# Substitutions in a minibinder against the ribonuclease P protein

The target is the ribonuclease P protein component from Actinomycetes.

Target sequence: MLPEPHRLRRHSDFSLTVRRGRRMGRRDLVVHAFDRAQADELVSSGGPRFGLVVSKAVGPAVIRHRVARRLRHICIDLVDSVPRGTDVVIRALPGAATASSRDLEKQLRAGLLRLDLLAPVSNST

Starting binder sequence: SEEDEEMLDNDLGAKSPAEAKEIRLKDLQQMLPILLEKIQDVKDSLAAAEAAASAESVVEDYRSDIRALKQMYREIKADVERLERQLQ

Predicted structure:
């Protein structure tokens, strides 16, 4: 479960992110990202906020729950890597039903990296 | 090959302004039925909260969510219609 400060909860914030945010598509998910400063909103502290869209096109409720849980865990790991003031909406595509957590993580990280919203991961061993 | 096995990949942006609009249009078109499903799910939750005599604040939160989701639907539908006109 995403901590409260990192949950994108308001539908108006969702709408802005999807409609005005930058878009990056991957095989099994679409990433929308929006800089809150562009909306001229003063939001209390907290890092990035994440919202998930997992529709019935992905599968039955058990499958959708599993996909959503996997994506939430990935987002938790990303909190310190995504700039503050960033709203991110992640839409799962039907292929997410059969994608591994590792595949989803690679795709989400690649999408954020392409949007210049992911700090480079240290490659030191 | 391992050379970019990403399907429907638009990381490099669309090859043309028309292609960019087509990609955005498809994303928004796919959101419309998702929003309708969500609205119905919240309506079902509202009905359950009313049947359970839940606190007034809980019931009003569901009603507020439905209003906000309907507004989001209208905004996205307007964008879909705009993009359809620009591409047709």
């Amino acid at each position: 479960m995403l901590p409260e400060p990192h949950r994108l909860r308001r539908h108006s914030d969702f709408s802005l992110t999807v409609r005005r945010g930058r878009r990056m598509g991957r095989r099994d998910l679409v990433v929308h990202a929006f800089d809150r400063a562009q909306a001229d909103e003063l939001v209390s502290s907290g890092g990035p906020r994440f919202g998930l869209v997992v529709s019935k096109a992905v599968g039955p409720a058990v499958i959708r729950h599993r996909v959503a849980r996997r994506l939430r865990h990935i987002c938790i790991d990303l909190v310190d890597s995504v700039p503050r003031g960033t709203d991110v909406v992640i839409r799962a595509l039907p292929g997410a039903a059969t994608a591994s957590s590792r595949d989803l993580e690679k795709q989400l990280r690649a999408g954020l990296l392409r949007l210049d919203l992911l700090a480079p991961v240290s490659n030191s061993t | 090959s391992e050379e970019d096995e990403e399907m429907l990949d638009n990381d490099l942006g669309a090859k043309s302004p028309a292609e960019a609009k087509e990609i955005r249009l498809k994303d928004l078109q796919q959101m419309l039925p998702i929003l309708l499903e969500k609205i119905q799910d919240v309506k079902d939750s509202l009905a359950a909260a009313e049947a359970a005599a839940s606190a007034e604040s809980v019931v009003e939160d569901y009603r507020s969510d439905i209003r906000a989701l309907k507004q989001m639907y209208r905004e996205i539908k307007a964008d879909v219609e705009r993009l359809e006109r620009q591409l047709q």

Every structure and binding outcome here is a computed prediction, with no experimental measurement behind it.

## 1. Gln30Thr and Asp79Met

I'd call Gln30Thr with Asp79Met a predicted loser against the starting design, our first reference. In that design, binder Gln30 on helix 2 hydrogen-bonds to target Arg91, and binder Asp79 on helix 3 forms a salt bridge with target Arg19. Threonine is shorter and methionine is uncharged, so either link could suffer, but the mutant has no reliable modelled placement to confirm this.

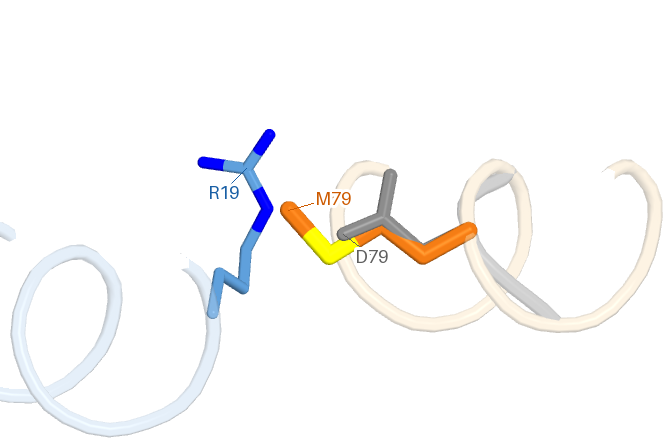
Asp79Met is overlaid on the reference pose near target Arg19, with the old side chain gray, the new one orange and the target blue. Each close-up shows one of several predicted models, with close polar atoms joined by dashes; the text goes by what most predictions agree on, which may be fewer bonds.

## 2. Met7Tyr and Asp11Trp

Relative to the reference, Met7Tyr with Asp11Trp makes the predicted interaction weaker. Binder Met7 on helix 1 only grazes target Arg26, while Asp11, in the binder's following loop, rests against target Met24 and Arg114. The aromatic replacements may be too bulky, though the mutant's position on the target is uncertain.

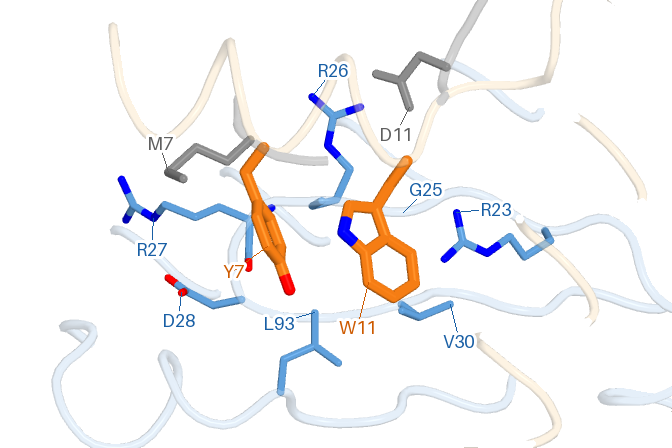
Met7Tyr and Asp11Trp are overlaid on the reference pose near target Arg23, Gly25, Arg26 and Arg27.

## 3. Met31Ser and Glu37Tyr

The model suggests that Met31Ser with Glu37Tyr leaves affinity lower than before. On binder helix 2, Met31 lies against target Val53 and Glu37 against target Lys56. Serine offers less hydrophobic surface, and tyrosine removes a negative charge beside a lysine. Either could hurt, but no dependable complex emerges to check.

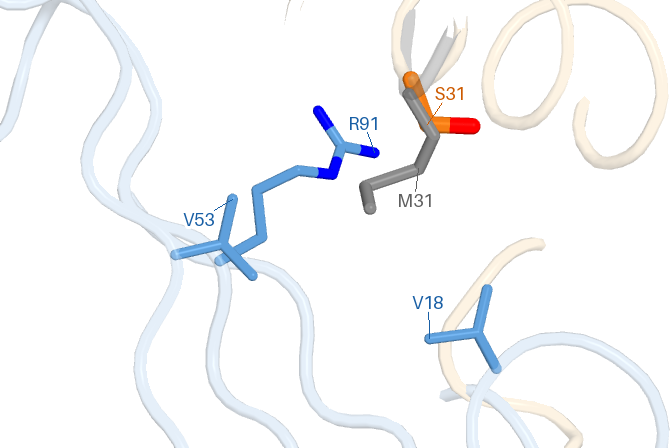
Met31Ser is overlaid on the reference pose beside target Val18, Val53 and Arg91.

## 4. Asp11Lys

Here's my read on Asp11Lys: probably a loss in predicted affinity. The binder's loop aspartate touches target Met24 and Arg114, and the lysine mutant cannot be placed with confidence. Reversing the charge near an arginine might contribute, although charge need not be the whole explanation.

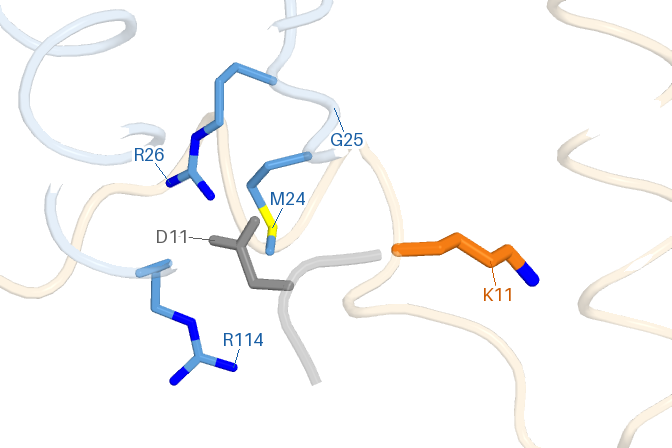
Asp11Lys is shown on the reference pose with target Met24, Gly25, Arg26 and Arg114.

## 5. Gln30Asn and Ala68Ile

I'd call Gln30Asn with Ala68Ile a loser for predicted binding. Asparagine keeps the amide of binder Gln30 but may fall short of target Arg91. On binder helix 3, isoleucine may crowd target His11, which sits against the small Ala68. The mutant's binding geometry is unresolved, so both ideas are inferences.

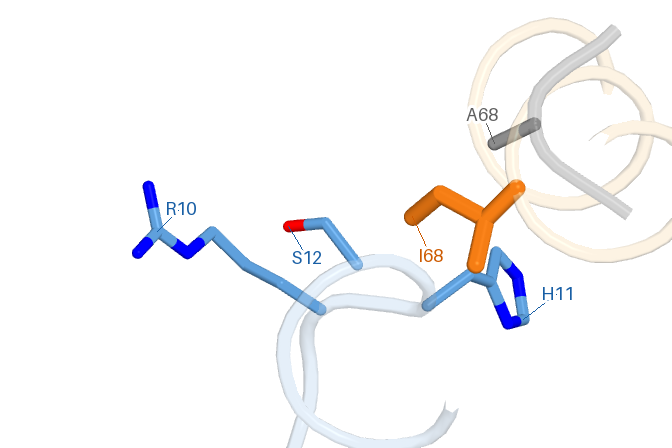
Ala68Ile is overlaid on the reference pose beside target Arg10, His11 and Ser12.

## 6. Asp11Leu

Relative to the reference, Asp11Leu weakens the modelled interaction. A hydrophobic side chain seems a reasonable neighbor for target Met24, yet the mutant finds no convincing placement. Since both lysine and leucine lose here, the binder's aspartate may help this version of the loop, through its shape or its attraction to target Arg114.

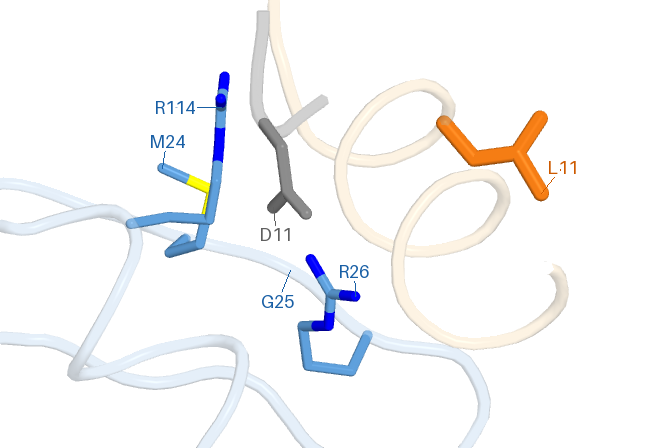
Asp11Leu is shown on the reference pose with target Met24, Gly25, Arg26 and Arg114.

## 7. Asp11Trp and Glu75Gln

The model suggests that Asp11Trp with Glu75Gln lowers affinity. Binder Glu75 on helix 3 hydrogen-bonds to target Ser15 and forms a salt bridge with target Arg19. Glutamine can hydrogen-bond but cannot supply the charge. The binder's loop aspartate goes too, and the resulting pose is unreliable, so the loss cannot be divided between them.

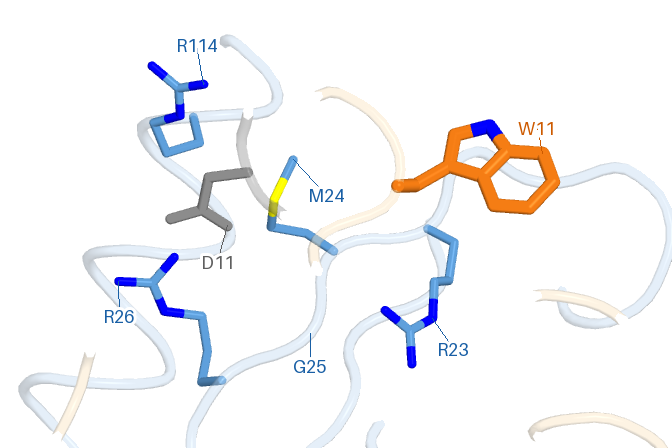
Asp11Trp is overlaid on the reference pose near target Arg23, Met24, Arg26 and Arg114.

## 8. Ile76Phe

Here's my read on Ile76Phe: probably a large gain in predicted affinity. Ile76 on binder helix 3 contacts only target Arg19, whereas phenylalanine also reaches target Ser15 and Val18. The broad ring plausibly covers more of this target helix, meeting the valine and the nonpolar stem of the arginine. This mutant becomes the reference.

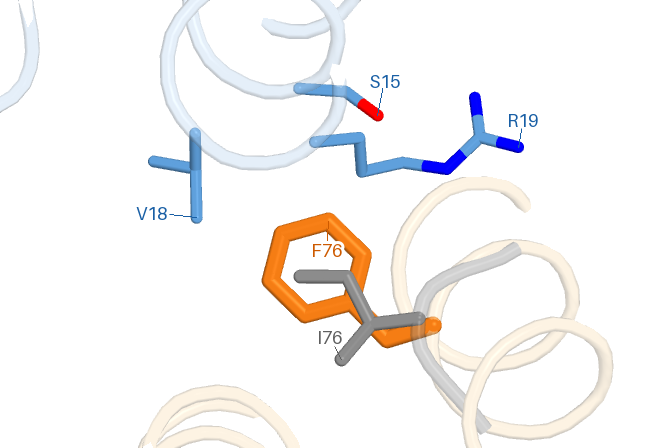
Ile76Phe is shown with target Ser15, Val18 and Arg19.

## 9. Asp9Arg and Leu12Pro

I'd call Asp9Arg with Leu12Pro a predicted winner by a wide margin. On binder helix 1, Asp9 has no consistent partner, and arginine only brushes target Arg22. In the binder's loop, proline keeps leucine's contacts with target Met24 and Leu115. Packing actually diminishes between binder Asp27 and target Arg23, and between binder Glu37 and target Lys56.

The contacts do not explain the gain. Proline might stiffen the loop in a useful shape, but neither substitution is tested alone. Both carry forward.

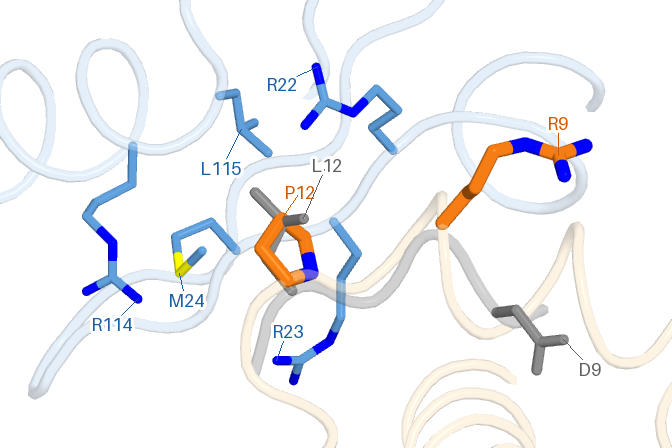
Asp9Arg and Leu12Pro are shown with target Arg22, Arg23, Met24, Arg114 and Leu115.

## 10. Asn10Trp and Glu37Asp

Relative to the reference, Asn10Trp with Glu37Asp makes predicted binding weaker. On binder helix 1, tryptophan keeps the backbone hydrogen bond to target Arg23, shifts its packing from target Arg22 to Arg23, and bonds to the backbone of target Gly21. Binder Asp37 meets target Lys56, and binder Asp11 gains a salt bridge with target Arg23. However, binder Arg24 loses its hydrogen bonds to the target backbone at Val18 and Gly21, which may outweigh the additions.

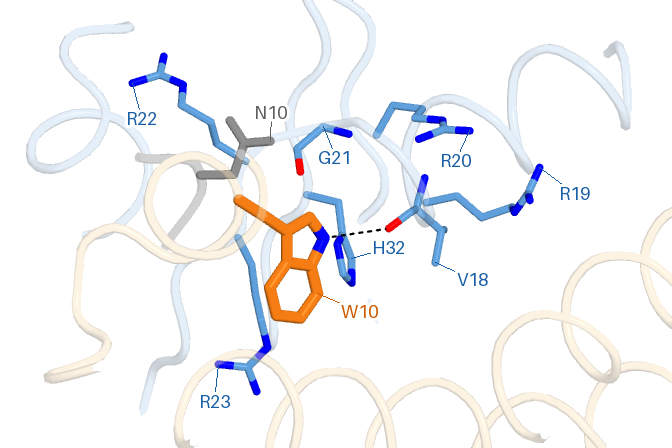
Asn10Trp is shown with target Val18 through Arg23 and His32.

## 11. Arg24Ala

The model suggests that Arg24Ala leaves affinity far lower than before. Arg24 on binder helix 2 donates hydrogen bonds to the target backbone at Val18 and Gly21, while alanine makes no lasting contact. Binder Asp27 regains packing against target Arg23, evidently without compensating. Even on an arginine-rich target, a binder arginine can be valuable, probably because it reaches backbone carbonyls.

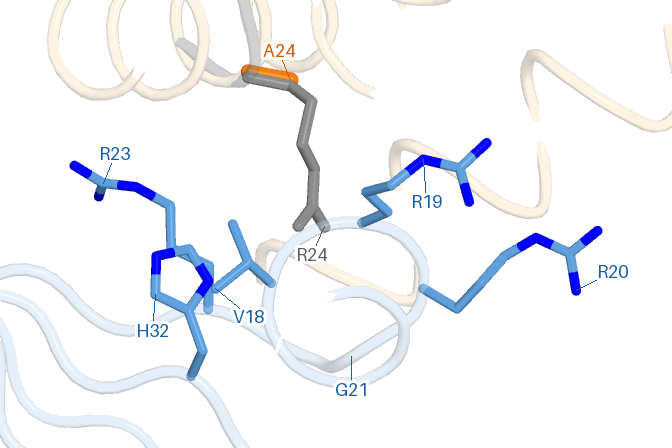
Arg24Ala is shown with target Val18 through Gly21, Arg23 and His32.

## 12. Asp11Met and Ala68Gly

My read on Asp11Met with Ala68Gly: probably a gain in computed affinity. Binder Asp11 now only skims target Arg23, whereas methionine settles against it. Binder Gly68 retains little of alanine's contact with target His11. Elsewhere, binder Glu6 gains a salt bridge with target Arg20, and binder Arg24 leans on target Arg19.

Earlier mutants replacing binder Asp11 all lose, so the difference may lie in methionine's flexibility, the proline now beside it, or the accompanying glycine. Both substitutions join the reference.

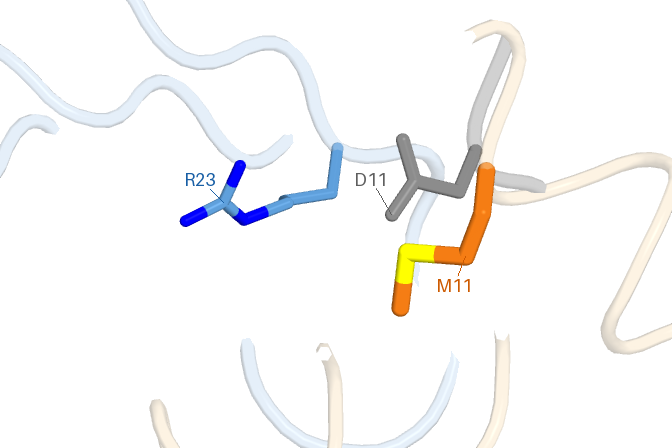
Asp11Met is shown beside target Arg23.

## 13. Leu69Gln

I'd call Leu69Gln neutral for predicted binding. On binder helix 3, glutamine preserves leucine's packing against target His11 and adds a hydrogen bond to it, while binder Met72 picks up target Ser15. The cost of stripping water from an amide may cancel these gains. The reference keeps leucine.

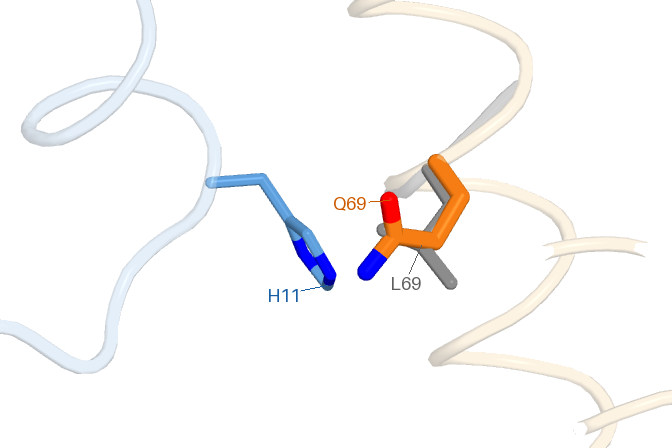
Leu69Gln is shown beside target His11.

## 14. Glu37Pro and Asp65Tyr

Relative to the reference, Glu37Pro with Asp65Tyr weakens the predicted interaction. Proline gives up glutamate's contact with target Lys56 and may distort binder helix 2, since it lacks a backbone NH. On binder helix 3, tyrosine replaces aspartate's hydrogen bond to target His11 with simple packing. Either change could account for the loss.

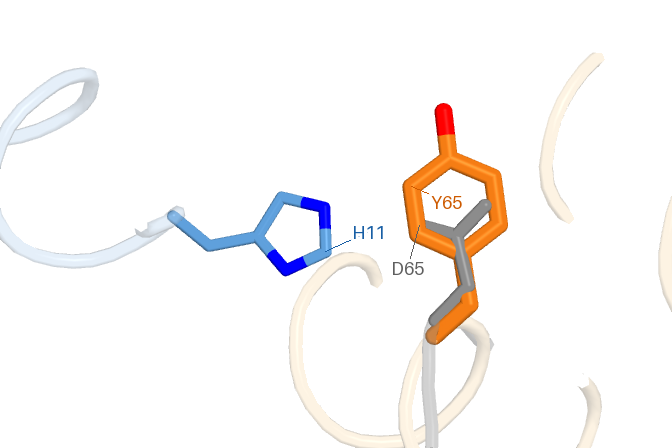
Asp65Tyr is shown beside target His11.

## 15. Asp65His and Phe76His

The model suggests that Asp65His with Phe76His leaves affinity much lower. Neither histidine holds a stable contact, so the hydrogen bond to target His11 disappears along with the ring's packing against target Ser15, Val18 and Arg19. Binder Glu6 and Asn10 also lose their bonds to target Arg20. A smaller, more polar ring may be a poor substitute for phenylalanine, though the pairing prevents assigning blame.

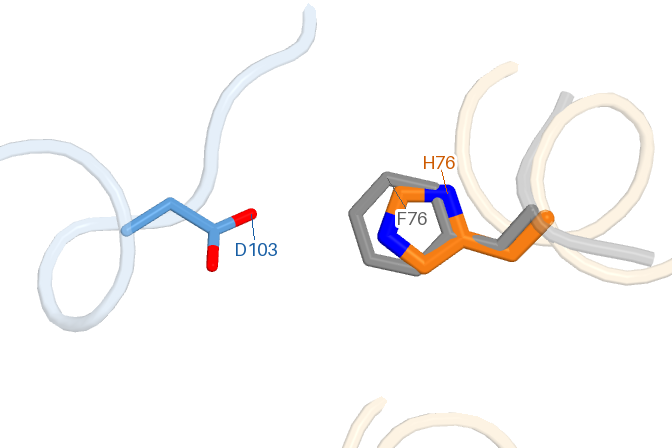
Phe76His is shown near target Asp103, with the reference binder laid onto the mutant's pose.

## 16. Met11Tyr and Ile34Arg

Here's my read on Met11Tyr with Ile34Arg: probably a large loss in predicted affinity. Tyrosine still lies against target Arg23, but arginine on binder helix 2 abandons isoleucine's contacts with target Val53 and Ser55. Binder Pro12, Arg24 and Asp27 also lose contacts with target Leu115, Gly21 and His32, respectively. A long, charged side chain probably fits poorly against the valine, although tyrosine may contribute to the disruption.

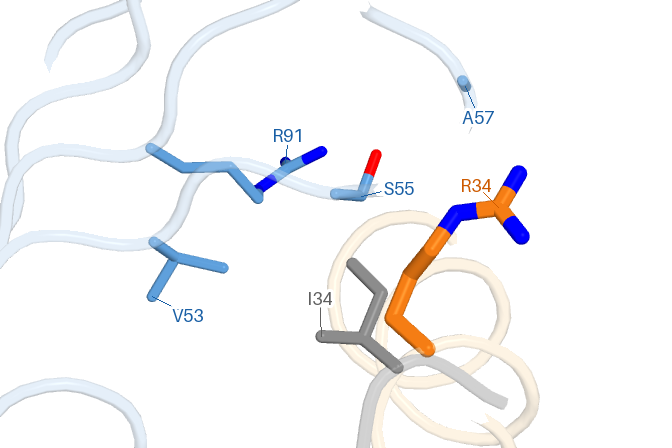
Ile34Arg is shown with target Val53, Ser55, Ala57 and Arg91.

## 17. Asn10Gln

I'd call Asn10Gln neutral for modelled binding. Glutamine keeps the hydrogen bond to the backbone of target Arg20 and the main-chain pairing with target Arg23. Its packing moves from target Gly21 and Arg22 to Arg20, which loses its salt bridge with binder Glu6. The longer amide appears tolerated, and the reference stays.

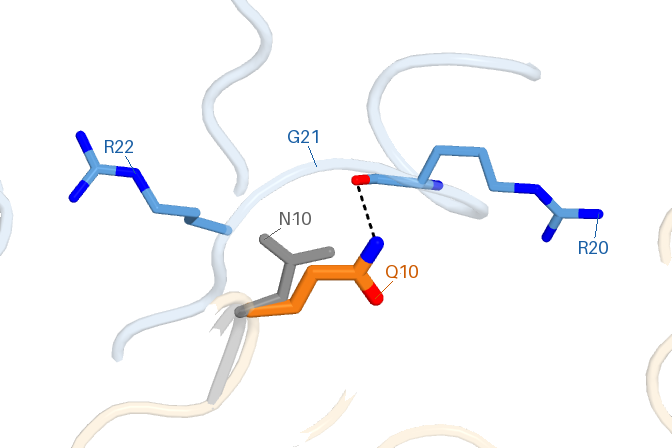
Asn10Gln is shown with target Arg20, Gly21 and Arg22.

## 18. Asn10Thr

Relative to the reference, Asn10Thr leaves the predicted interaction about as strong. Threonine retains packing with target Gly21 and Arg22 and the main-chain bond to target Arg23, but drops the bond to the backbone of target Arg20. That arginine switches its salt bridge from binder Glu6 to Asp79 and comes near the like-charged binder Arg82. These changes may roughly balance, and asparagine is kept.

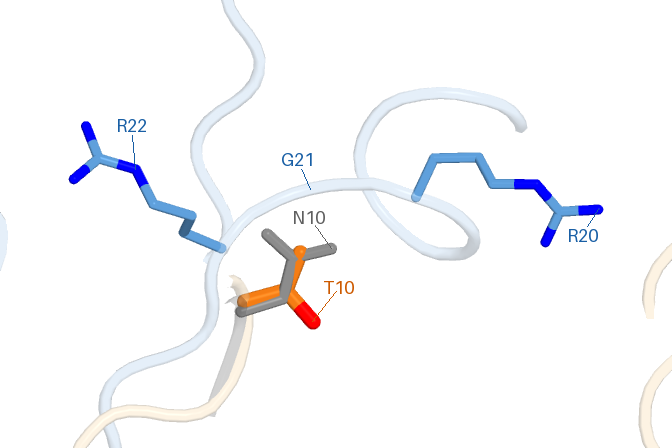
Asn10Thr is shown with target Arg20, Gly21 and Arg22.

## What the predictions favor

The best design is mutant 12, predicted to bind far better than the start. It carries Asp9Arg, Asp11Met, Leu12Pro, Ala68Gly and Ile76Phe.

Final binder sequence: SEEDEEMLRNMPGAKSPAEAKEIRLKDLQQMLPILLEKIQDVKDSLAAAEAAASAESVVEDYRSDIRGLKQMYREFKADVERLERQLQ

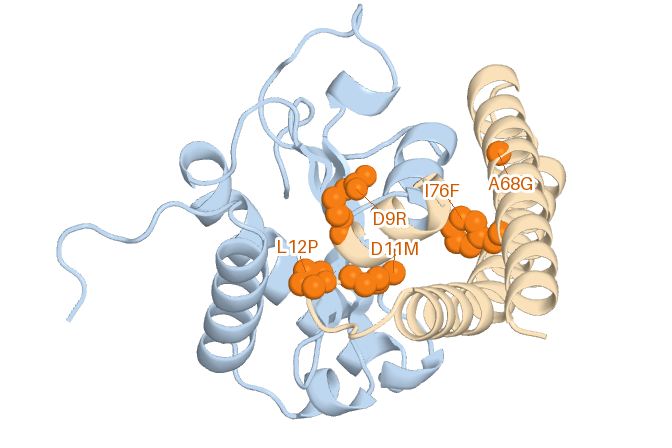
The final complex has the target in pale blue and the binder in pale orange, with side chains that differ from the start as orange spheres.

On binder helix 3, the predictions favor a large, nonpolar ring at position 76, covering target Ser15, Val18 and Arg19. Acidic binder Glu75 and Asp79 flank it and pair with target Arg19. Near target His11, the favored binder has a hydrogen-bonding Asp65, a small residue at 68, and leucine or glutamine at 69.

On binder helix 2, they favor Arg24 for reaching the target backbone, and hydrophobic Met31 and Ile34 against target Val53. Binder Asp27 pairs with target Arg23 and Arg91, and binder Gln30 hydrogen-bonds to target Arg91. Across these two helices, only binder Arg24 and Phe76 have their importance isolated by single substitutions.

Around the binder's loop, position 10 pairs with the backbone of target Arg23 and accepts asparagine, glutamine or threonine. Binder Met11 against target Arg23 and binder Pro12 against target Met24 and Leu115 are favored, each as part of a double substitution.

The predictions argue most directly against truncating binder Arg24. Paired substitutions also caution against tryptophan at binder position 10, arginine at 34, proline at 37, histidine at 65 or 76, and removing the acids that face target Arg19.